Side-chain variants of a minibinder for an L,D-TPase catalytic domain-containing protein

The target is an L,D-TPase catalytic domain-containing protein from Alphaproteobacteria.

Target sequence: MRATVTSAGFLTLGHETFRAALGYGGIRAEKHEGDGGTPTGLLPLRTVLYRPDRQKAPICAVPVRALTREDGWCDDAGNASYNQLVRLPIDASAEALWREDGVYDIIGVLGWNDDPVRAGHGSAIFLHVARPDYAPTEGCIALAPDDLILVLAKGLTGILVV

Starting binder sequence: LLEMLRRMFQRLLARFIPLAHIRRGLQRRLAAAKARRKEKKARKEIKRLRKQLRGVGAKMRKVARQMMKVFDRMQAAKRMMRALGLNQ

Folding the sequences together gives this model.
Amino acid sequence: MRATVTSAGFLTLGHETFRAALGYGGIRAEKHEGDGGTPTGLLPLRTVLYRPDRQKAPICAVPVRALTREDGWCDDAGNASYNQLVRLPIDASAEALWREDGVYDIIGVLGWNDDPVRAGHGSAIFLHVARPDYAPTEGCIALAPDDLILVLAKGLTGILVV
Amino acid sequence: LLEMLRRMFQRLLARFIPLAHIRRGLQRRLAAAKARRKEKKARKEIKRLRKQLRGVGAKMRKVARQMMKVFDRMQAAKRMMRALGLNQ
């Protein structure tokens, strides 16, 4: 099932509508690393990662994996592992996915700049947990925790960002 | 009530999506014009495109505010149904 996300801050799946936080840079057709933009177009949901210490595996239509403390996401455009899941530590810039806050308690890895990866065109575009006030992200799409669980359980496989 | 609100939201979404497509087209034209900003014609086009982007952005913000109002009413209706035990 595919959802639609708009710059109005809503995700729609079938007849259901959910509030979404988006990147502070708005929706972008031409994304670059660090621009705070959410990319436009169809973003397939590749896999779901979750905190096994905080919840059970979400019900998903895509592969689900438990996070570890060593999971990172490389955001170093000069590195061969750019925009890929890596095992920390590495000799490059990478975001640790095992956070103290709850925003990465569930991570949907969205297919942006990943087939093939182009250096500097953006990394780490996720579907993740929103802050309580729906503060803008740095490019990810974020839903309230219960909404994210529900959307995944309804069989989400991709998001059309318009 | 909830079904009516869902239909209202879908109508607002149907108004929003074409505006978003127009904005994306204008943004792409603006980026192309900025790459040619040394040209006199391109500088004139940049000014025109910026005006058009402000106009479509204002329309989109108006629709988005309406969508949020309808969404808030939908959430209130859902809370009322749960409180009354109508949505087991």

All structures and effects on binding described here are computed predictions, presumably reasonable estimates but not measurements.

With p.Met67Gln, the binder is predicted to hold the target about as tightly as the starting design, which remains the reference. Met67, in the binder's second helix, lies against target Ala8 and Phe10. Glutamine, similar in length but polar, keeps only the Phe10 contact. Binder Phe16 also loses target Ser7, and binder Met68 loses target Arg19, apparently at little cost.

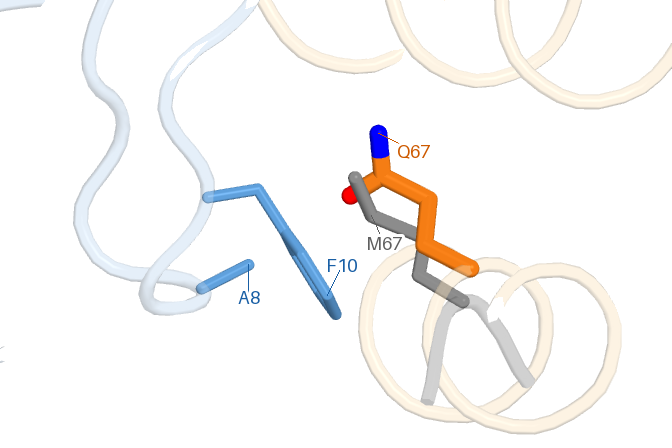
The site of p.Met67Gln, with the old side chain in gray, the new one in orange, and target Ala8 and Phe10 in blue. The close-ups each come from a single predicted structure, whose polar contacts are dashed; some don't hold up in repeat predictions, and the text doesn't count them.

Consider p.Phe16Arg + p.Ala20Val. Relative to the reference, predicted affinity is greatly lowered. Both positions lie in the binder's first helix, where Phe16 covers target Thr6, Ser7 and Ala8, and Ala20 meets target Val162. The variant cannot be placed reliably on the target. A charge in place of the ring, or added bulk at position 20, could be responsible, but the trial does not separate them.

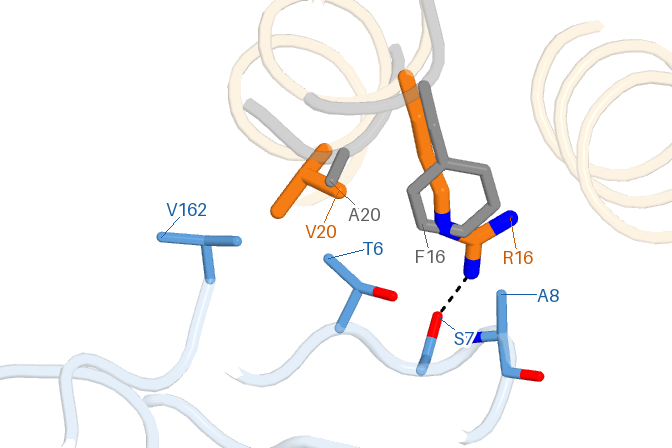
The sites of p.Phe16Arg + p.Ala20Val, with target Thr6, Ser7, Ala8 and Val162.

The binder is changed by p.Arg6Tyr + p.Ala20Tyr. What follows for modelled binding is severe impairment. In the first helix, position 6 trades a salt bridge with target Glu16 for hydrogen bonds and packing with target His15. Tyr20 reaches target Leu160 as well as Val162. Binder Phe16 and Ile17 also gain contact with target Val162, but Phe16 leaves target Ser7 and Ala8, and binder Met67 leaves Ala8 too. The new contacts seem a poor exchange for the old.

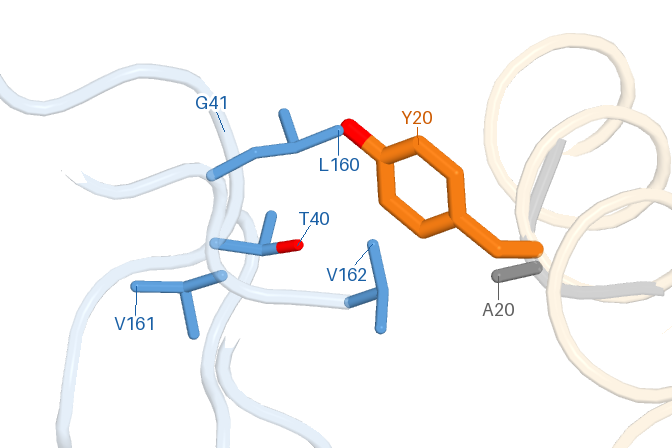
The site of p.Ala20Tyr, with the old binder laid onto the new pose, beside target Thr40, Leu160 and Val162.

The pair p.Phe16Val + p.Met67Val leaves a much weaker binder in the prediction. Val16 retains target Thr6 and Ala8 but not Ser7, and Val67 retains only target Phe10. Binder Phe71 meanwhile loses target Thr17 and Phe18. Valine is short, branched near the backbone and poorly suited to helices, so reduced reach and a less stable helix are both plausible causes.

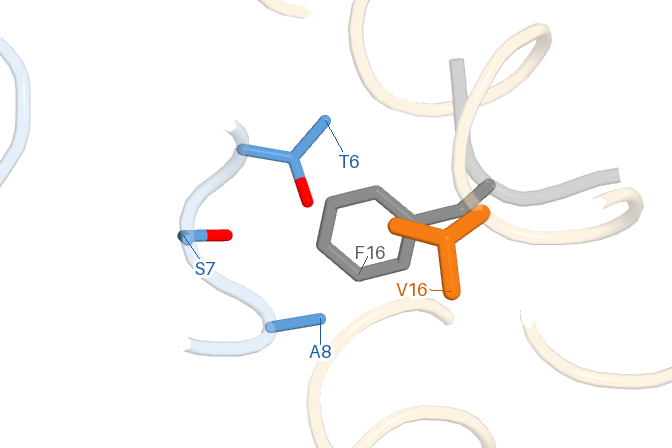
The site of p.Phe16Val, with target Thr6, Ser7 and Ala8.

With p.Leu13His, the binder is predicted to bind more tightly, and this variant becomes the reference. Leu13, in the first helix, rests against Thr12 on a target strand, whereas histidine only grazes target Thr6 and Thr12. A polar ring may suit these hydroxyl-bearing neighbors better than a hydrocarbon does, but the contacts alone do not explain the gain.

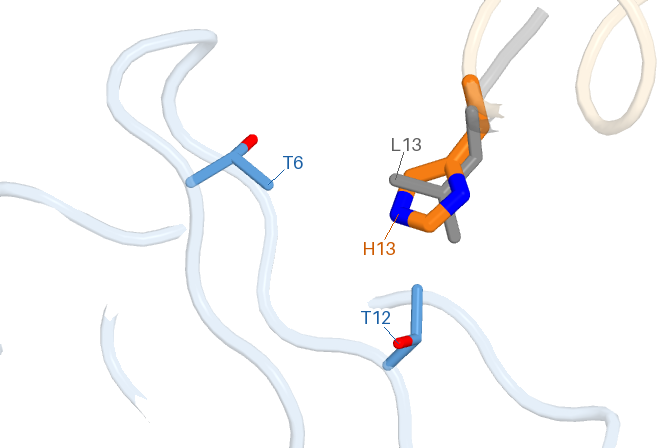
The site of p.Leu13His, with target Thr6 and Thr12.

Consider p.His13Asn + p.Phe71Gln. Computed affinity falls far below that of the reference, and no dependable binding arrangement emerges. Binder His13 has only light contact with target Thr6 and Thr12, but Phe71, in the second helix, lies across target Phe10, Thr17 and Arg19. Replacing that broad nonpolar ring with an amide is a plausible cause, although neither mutation is isolated here.

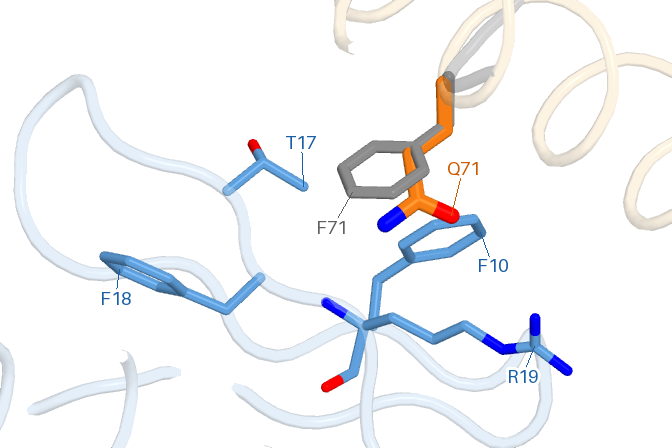
The site of p.Phe71Gln, with the variant laid onto the earlier design's pose, beside target Phe10, Thr17, Phe18 and Arg19.

The binder is changed by p.Ala64Leu, and the predicted result is a large impairment of binding. Ala64, in the second helix, faces Ala8 in a target loop. Leucine keeps this contact, but the binder shifts. Its Arg6 gains a salt bridge to target Glu16, and its His13 gains packing and a hydrogen bond with target Thr6. Its Phe16, however, loses Thr6, and its Arg24 loses target Thr40. The larger side chain appears to fit only by displacing the rest of the interface.

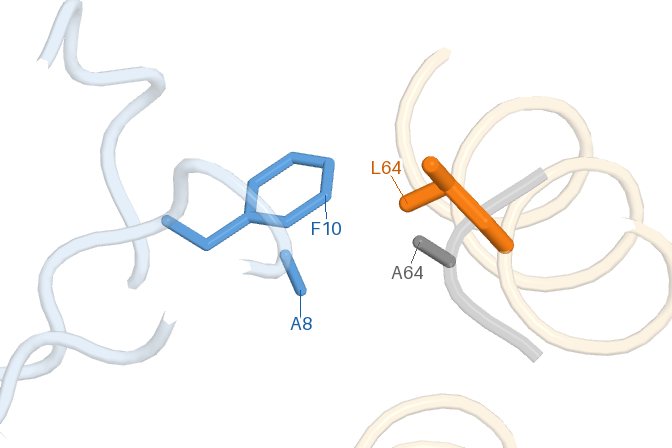
The site of p.Ala64Leu, with target Ala8 and Phe10.

The mutation p.Met67Leu leaves a binder predicted to be about equally good, and the reference is unchanged. Methionine sits against target Ala8 and Phe10, while the shorter leucine only brushes them. As with glutamine, looser contact costs little, which suggests that close packing at position 67 is dispensable.

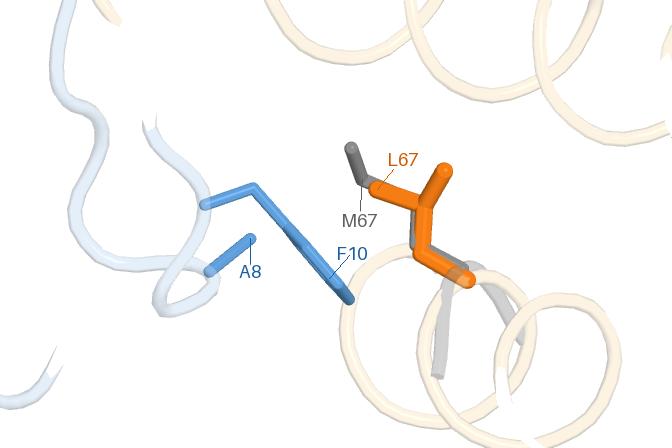
The site of p.Met67Leu, with target Ala8 and Phe10.

With p.Arg24Gln + p.Gln27Glu, the binder is expected to bind about as tightly as the reference, and the pair is not carried forward. These first-helix positions face target loops. Gln24 preserves arginine's hydrogen bond to target Thr40 without the accompanying packing. Position 27 goes from faint contact with target Ile27 and Ala29 to faint contact with Ile27 alone. This region seems to tolerate a less positive binder surface.

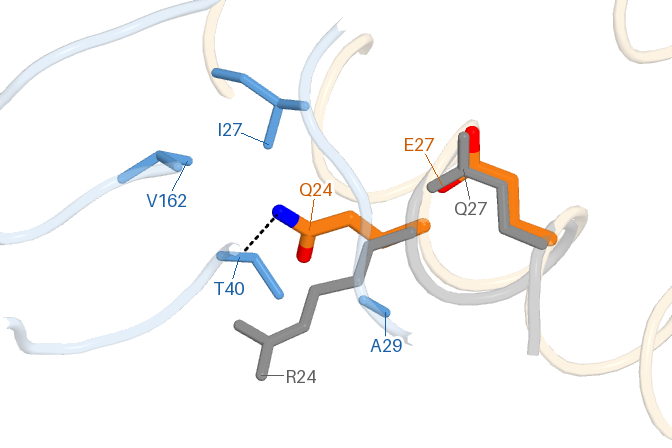
The sites of p.Arg24Gln + p.Gln27Glu, with target Ile27, Ala29, Thr40 and Val162.

Consider p.Phe71Val. Relative to the reference, predicted affinity is sharply lowered, and the binder's placement becomes uncertain. Valine is nonpolar but probably too short to span target Phe10, Thr17 and Arg19 as the phenyl ring does. Because this mutation stands alone, it indicates that hydrophobic character is not enough at position 71, and that size and shape matter on these target strands.

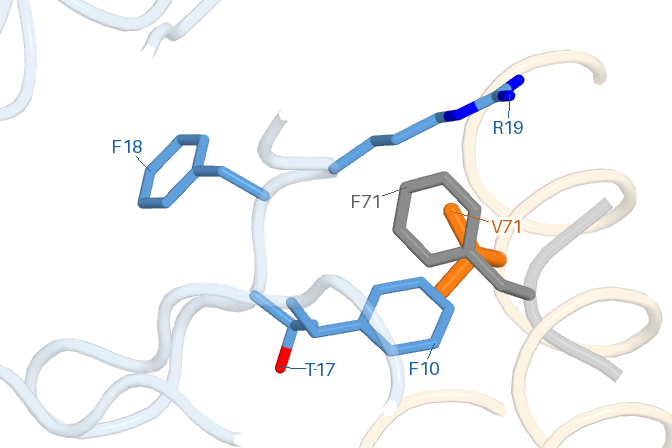
The site of p.Phe71Val, with target Phe10, Thr17, Phe18 and Arg19.

The binder is changed by p.Arg24Asn. What follows for predicted binding is enhancement, and Asn24 joins His13 in the reference. Arginine's hydrogen bond and packing with target Thr40 give way to light contacts with target Ile27, Ala29, Thr40 and Val162. The gains appear nearby: binder Arg23 now lies against target Ile27 and hydrogen-bonds to the backbone of Val162, while binder Gln27 bonds to the backbone of target Ala29. The shorter side chain may let its neighbors settle onto these loops.

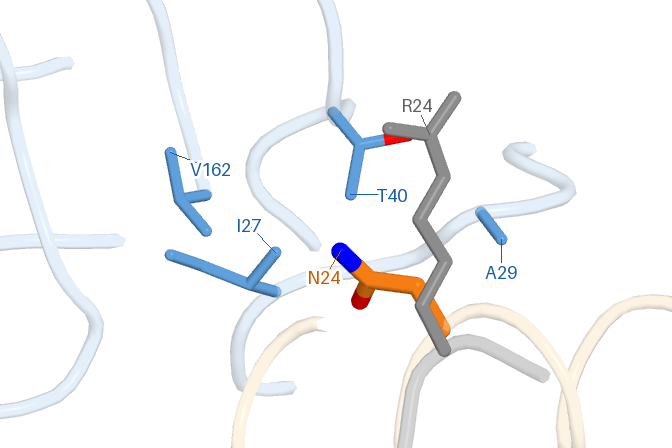
The site of p.Arg24Asn, with target Ile27, Ala29, Thr40 and Val162.

The pair p.Met68Tyr + p.Phe71Met leaves a far weaker binder, as modelled. In the second helix, Tyr68 keeps methionine's contact with target Phe10 and adds a hydrogen bond to the backbone of target Ala8. Met71 keeps target Phe10 and Thr17, but both positions lose their packing against target Arg19. Elsewhere, binder His21 gains target Val162 and binder Phe16 loses target Ser7. The result fits a need for the ring at position 71, although tyrosine may share the responsibility.

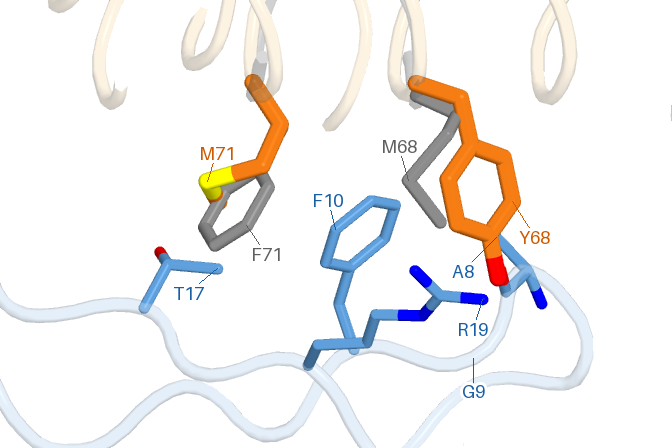
The sites of p.Met68Tyr + p.Phe71Met, with target Ala8, Phe10, Thr17 and Arg19.

With p.Ala64Leu, now made in the reference that carries Asn24, the binder is predicted to bind much less tightly. Alanine sits against target Ala8, whereas the leucine variant has no trustworthy placement from which to read contacts. A large penalty in both backgrounds supports the inference that this target loop leaves little room opposite position 64.

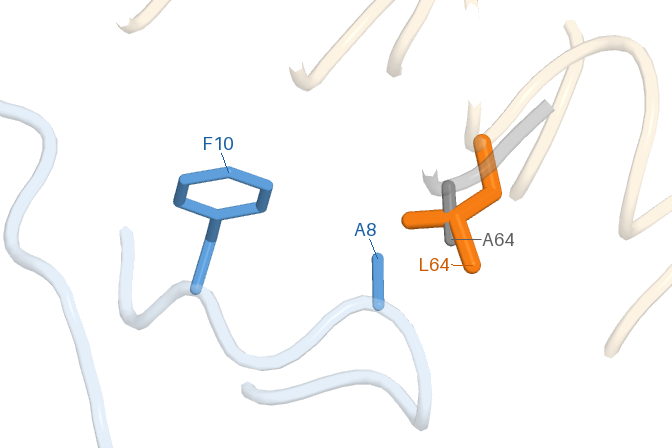
The site of p.Ala64Leu in the binder carrying Asn24, with target Ala8 and Phe10.

Consider p.Met67Gln + p.Met68Trp. Predicted affinity is raised, and both mutations enter the reference. Trp68 preserves methionine's contacts with target Phe10 and Arg19 and adds a hydrogen bond to the backbone of target Ala8. Gln67 keeps Phe10 but gives up Ala8, and binder Phe16 loses target Ser7. An indole offers both a broad face and a hydrogen-bond donor, which may suit this site. The earlier neutral result for p.Met67Gln points toward tryptophan as the source of the gain, but tryptophan is not tested alone.

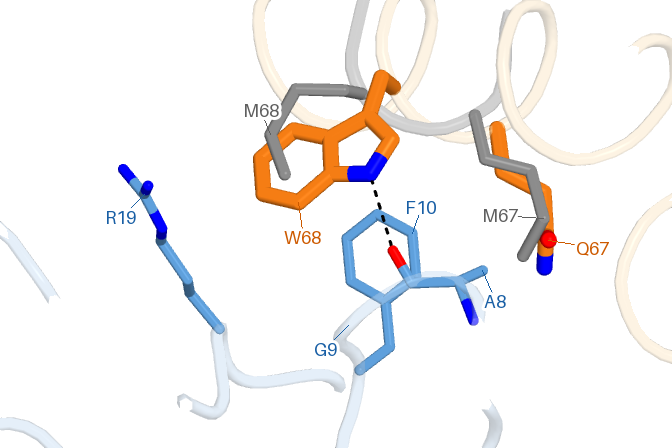
The sites of p.Met67Gln + p.Met68Trp, with target Ala8, Gly9, Phe10 and Arg19.

The binder is changed by p.Ala31Phe, with essentially no net effect on computed binding, so the reference keeps alanine. Ala31, in the first helix, touches target Glu30, and phenylalanine extends the contact to target His32. Extra nonpolar surface against these polar residues seems to bring little benefit.

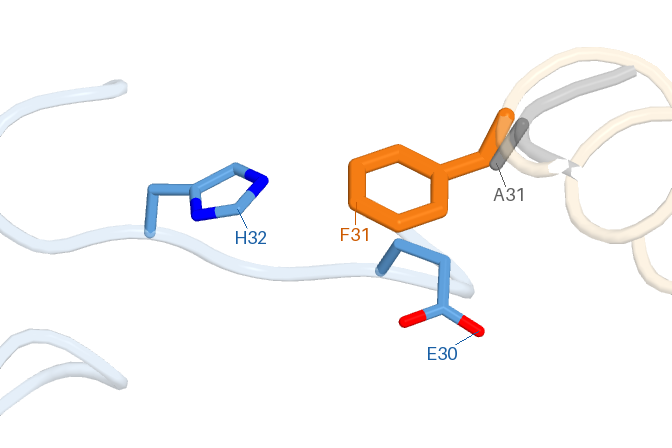
The site of p.Ala31Phe, with target Glu30 and His32.

The mutation p.Arg6Lys leaves a binder of about the same predicted strength and is not retained. In the reference, Arg6 only skims target Glu16. Lysine forms a salt bridge with it, and binder Arg28 gains contact with target Ala29. Surface salt bridges often yield little because both charges must shed water to pair, which may be the case here.

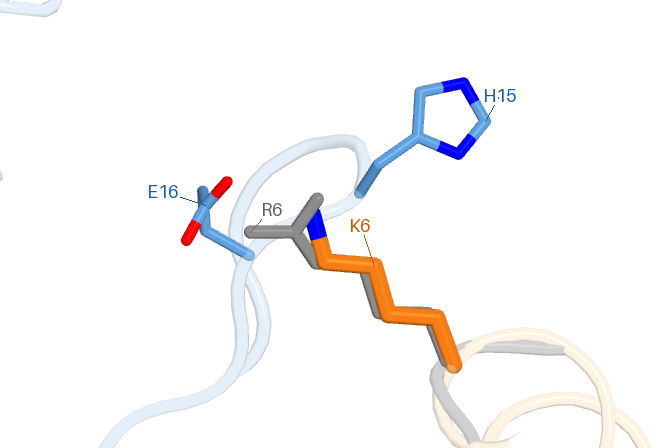
The site of p.Arg6Lys, with target His15 and Glu16.

With p.Phe16Arg, the binder is predicted to bind less tightly, and phenylalanine stays. The ring rests on target Thr6 and Ala8. Arginine keeps Ala8 and forms a hydrogen bond to target Ser7, but loses Thr6. The polar bond apparently does not repay the lost ring packing and the cost of bringing a charge into the interface.

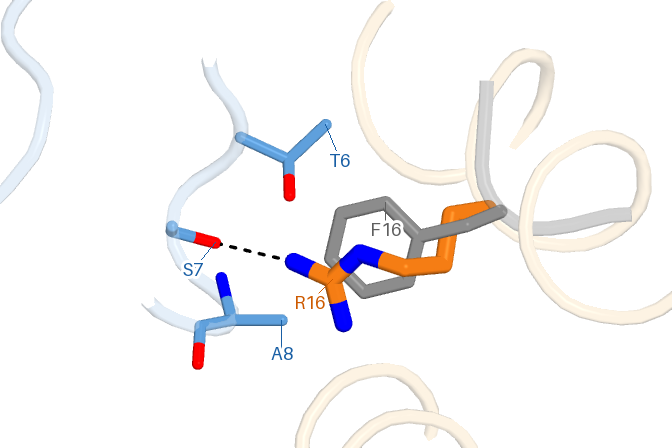
The site of p.Phe16Arg, with target Thr6, Ser7 and Ala8.

The best design of the series carries p.Leu13His + p.Arg24Asn + p.Met67Gln + p.Met68Trp. It is predicted to bind far better than the starting design, and its interface is modelled with confidence.

Final binder sequence: LLEMLRRMFQRLHARFIPLAHIRNGLQRRLAAAKARRKEKKARKEIKRLRKQLRGVGAKMRKVARQQWKVFDRMQAAKRMMRALGLNQ

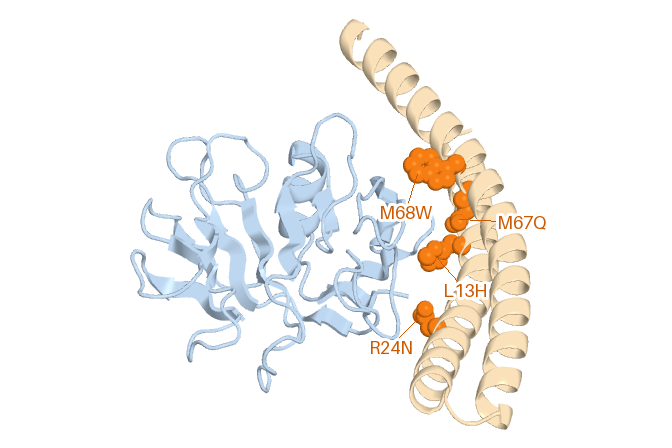
The whole final complex, with the target in pale blue, the binder in pale orange, and side chains that differ from the start as orange spheres.

The predictions favor a binder that covers the target's strands and the adjoining loop with aromatic side chains. Binder Phe71 spans target Phe10, Thr17, Phe18 and Arg19, and binder Phe16 covers target Thr6 and Ala8. Every variant that replaces either ring fares worse. Binder Phe9 also meets target Phe10 and Thr17, although it is never varied. Tryptophan at position 68, tested together with Gln67, is favored and combines packing with a hydrogen bond to the target backbone. Position 67 itself accepts methionine, leucine or glutamine.

Around these rings, the predictions favor small or polar binder residues. Alanine suits position 64, opposite target Ala8. It is also the safer choice at position 20, opposite target Val162, though larger residues there are tried only alongside other mutations. Histidine is preferred to leucine at position 13, near the target's threonines. Asparagine is preferred at position 24, with binder Arg23 and Gln27 supplying hydrogen bonds to the target backbone.

The changes to avoid, on these predictions, are added bulk at position 64 and loss of the ring at position 16 or 71. A salt bridge from Lys6 or a larger side chain at binder position 31 adds contacts without an evident gain in predicted affinity.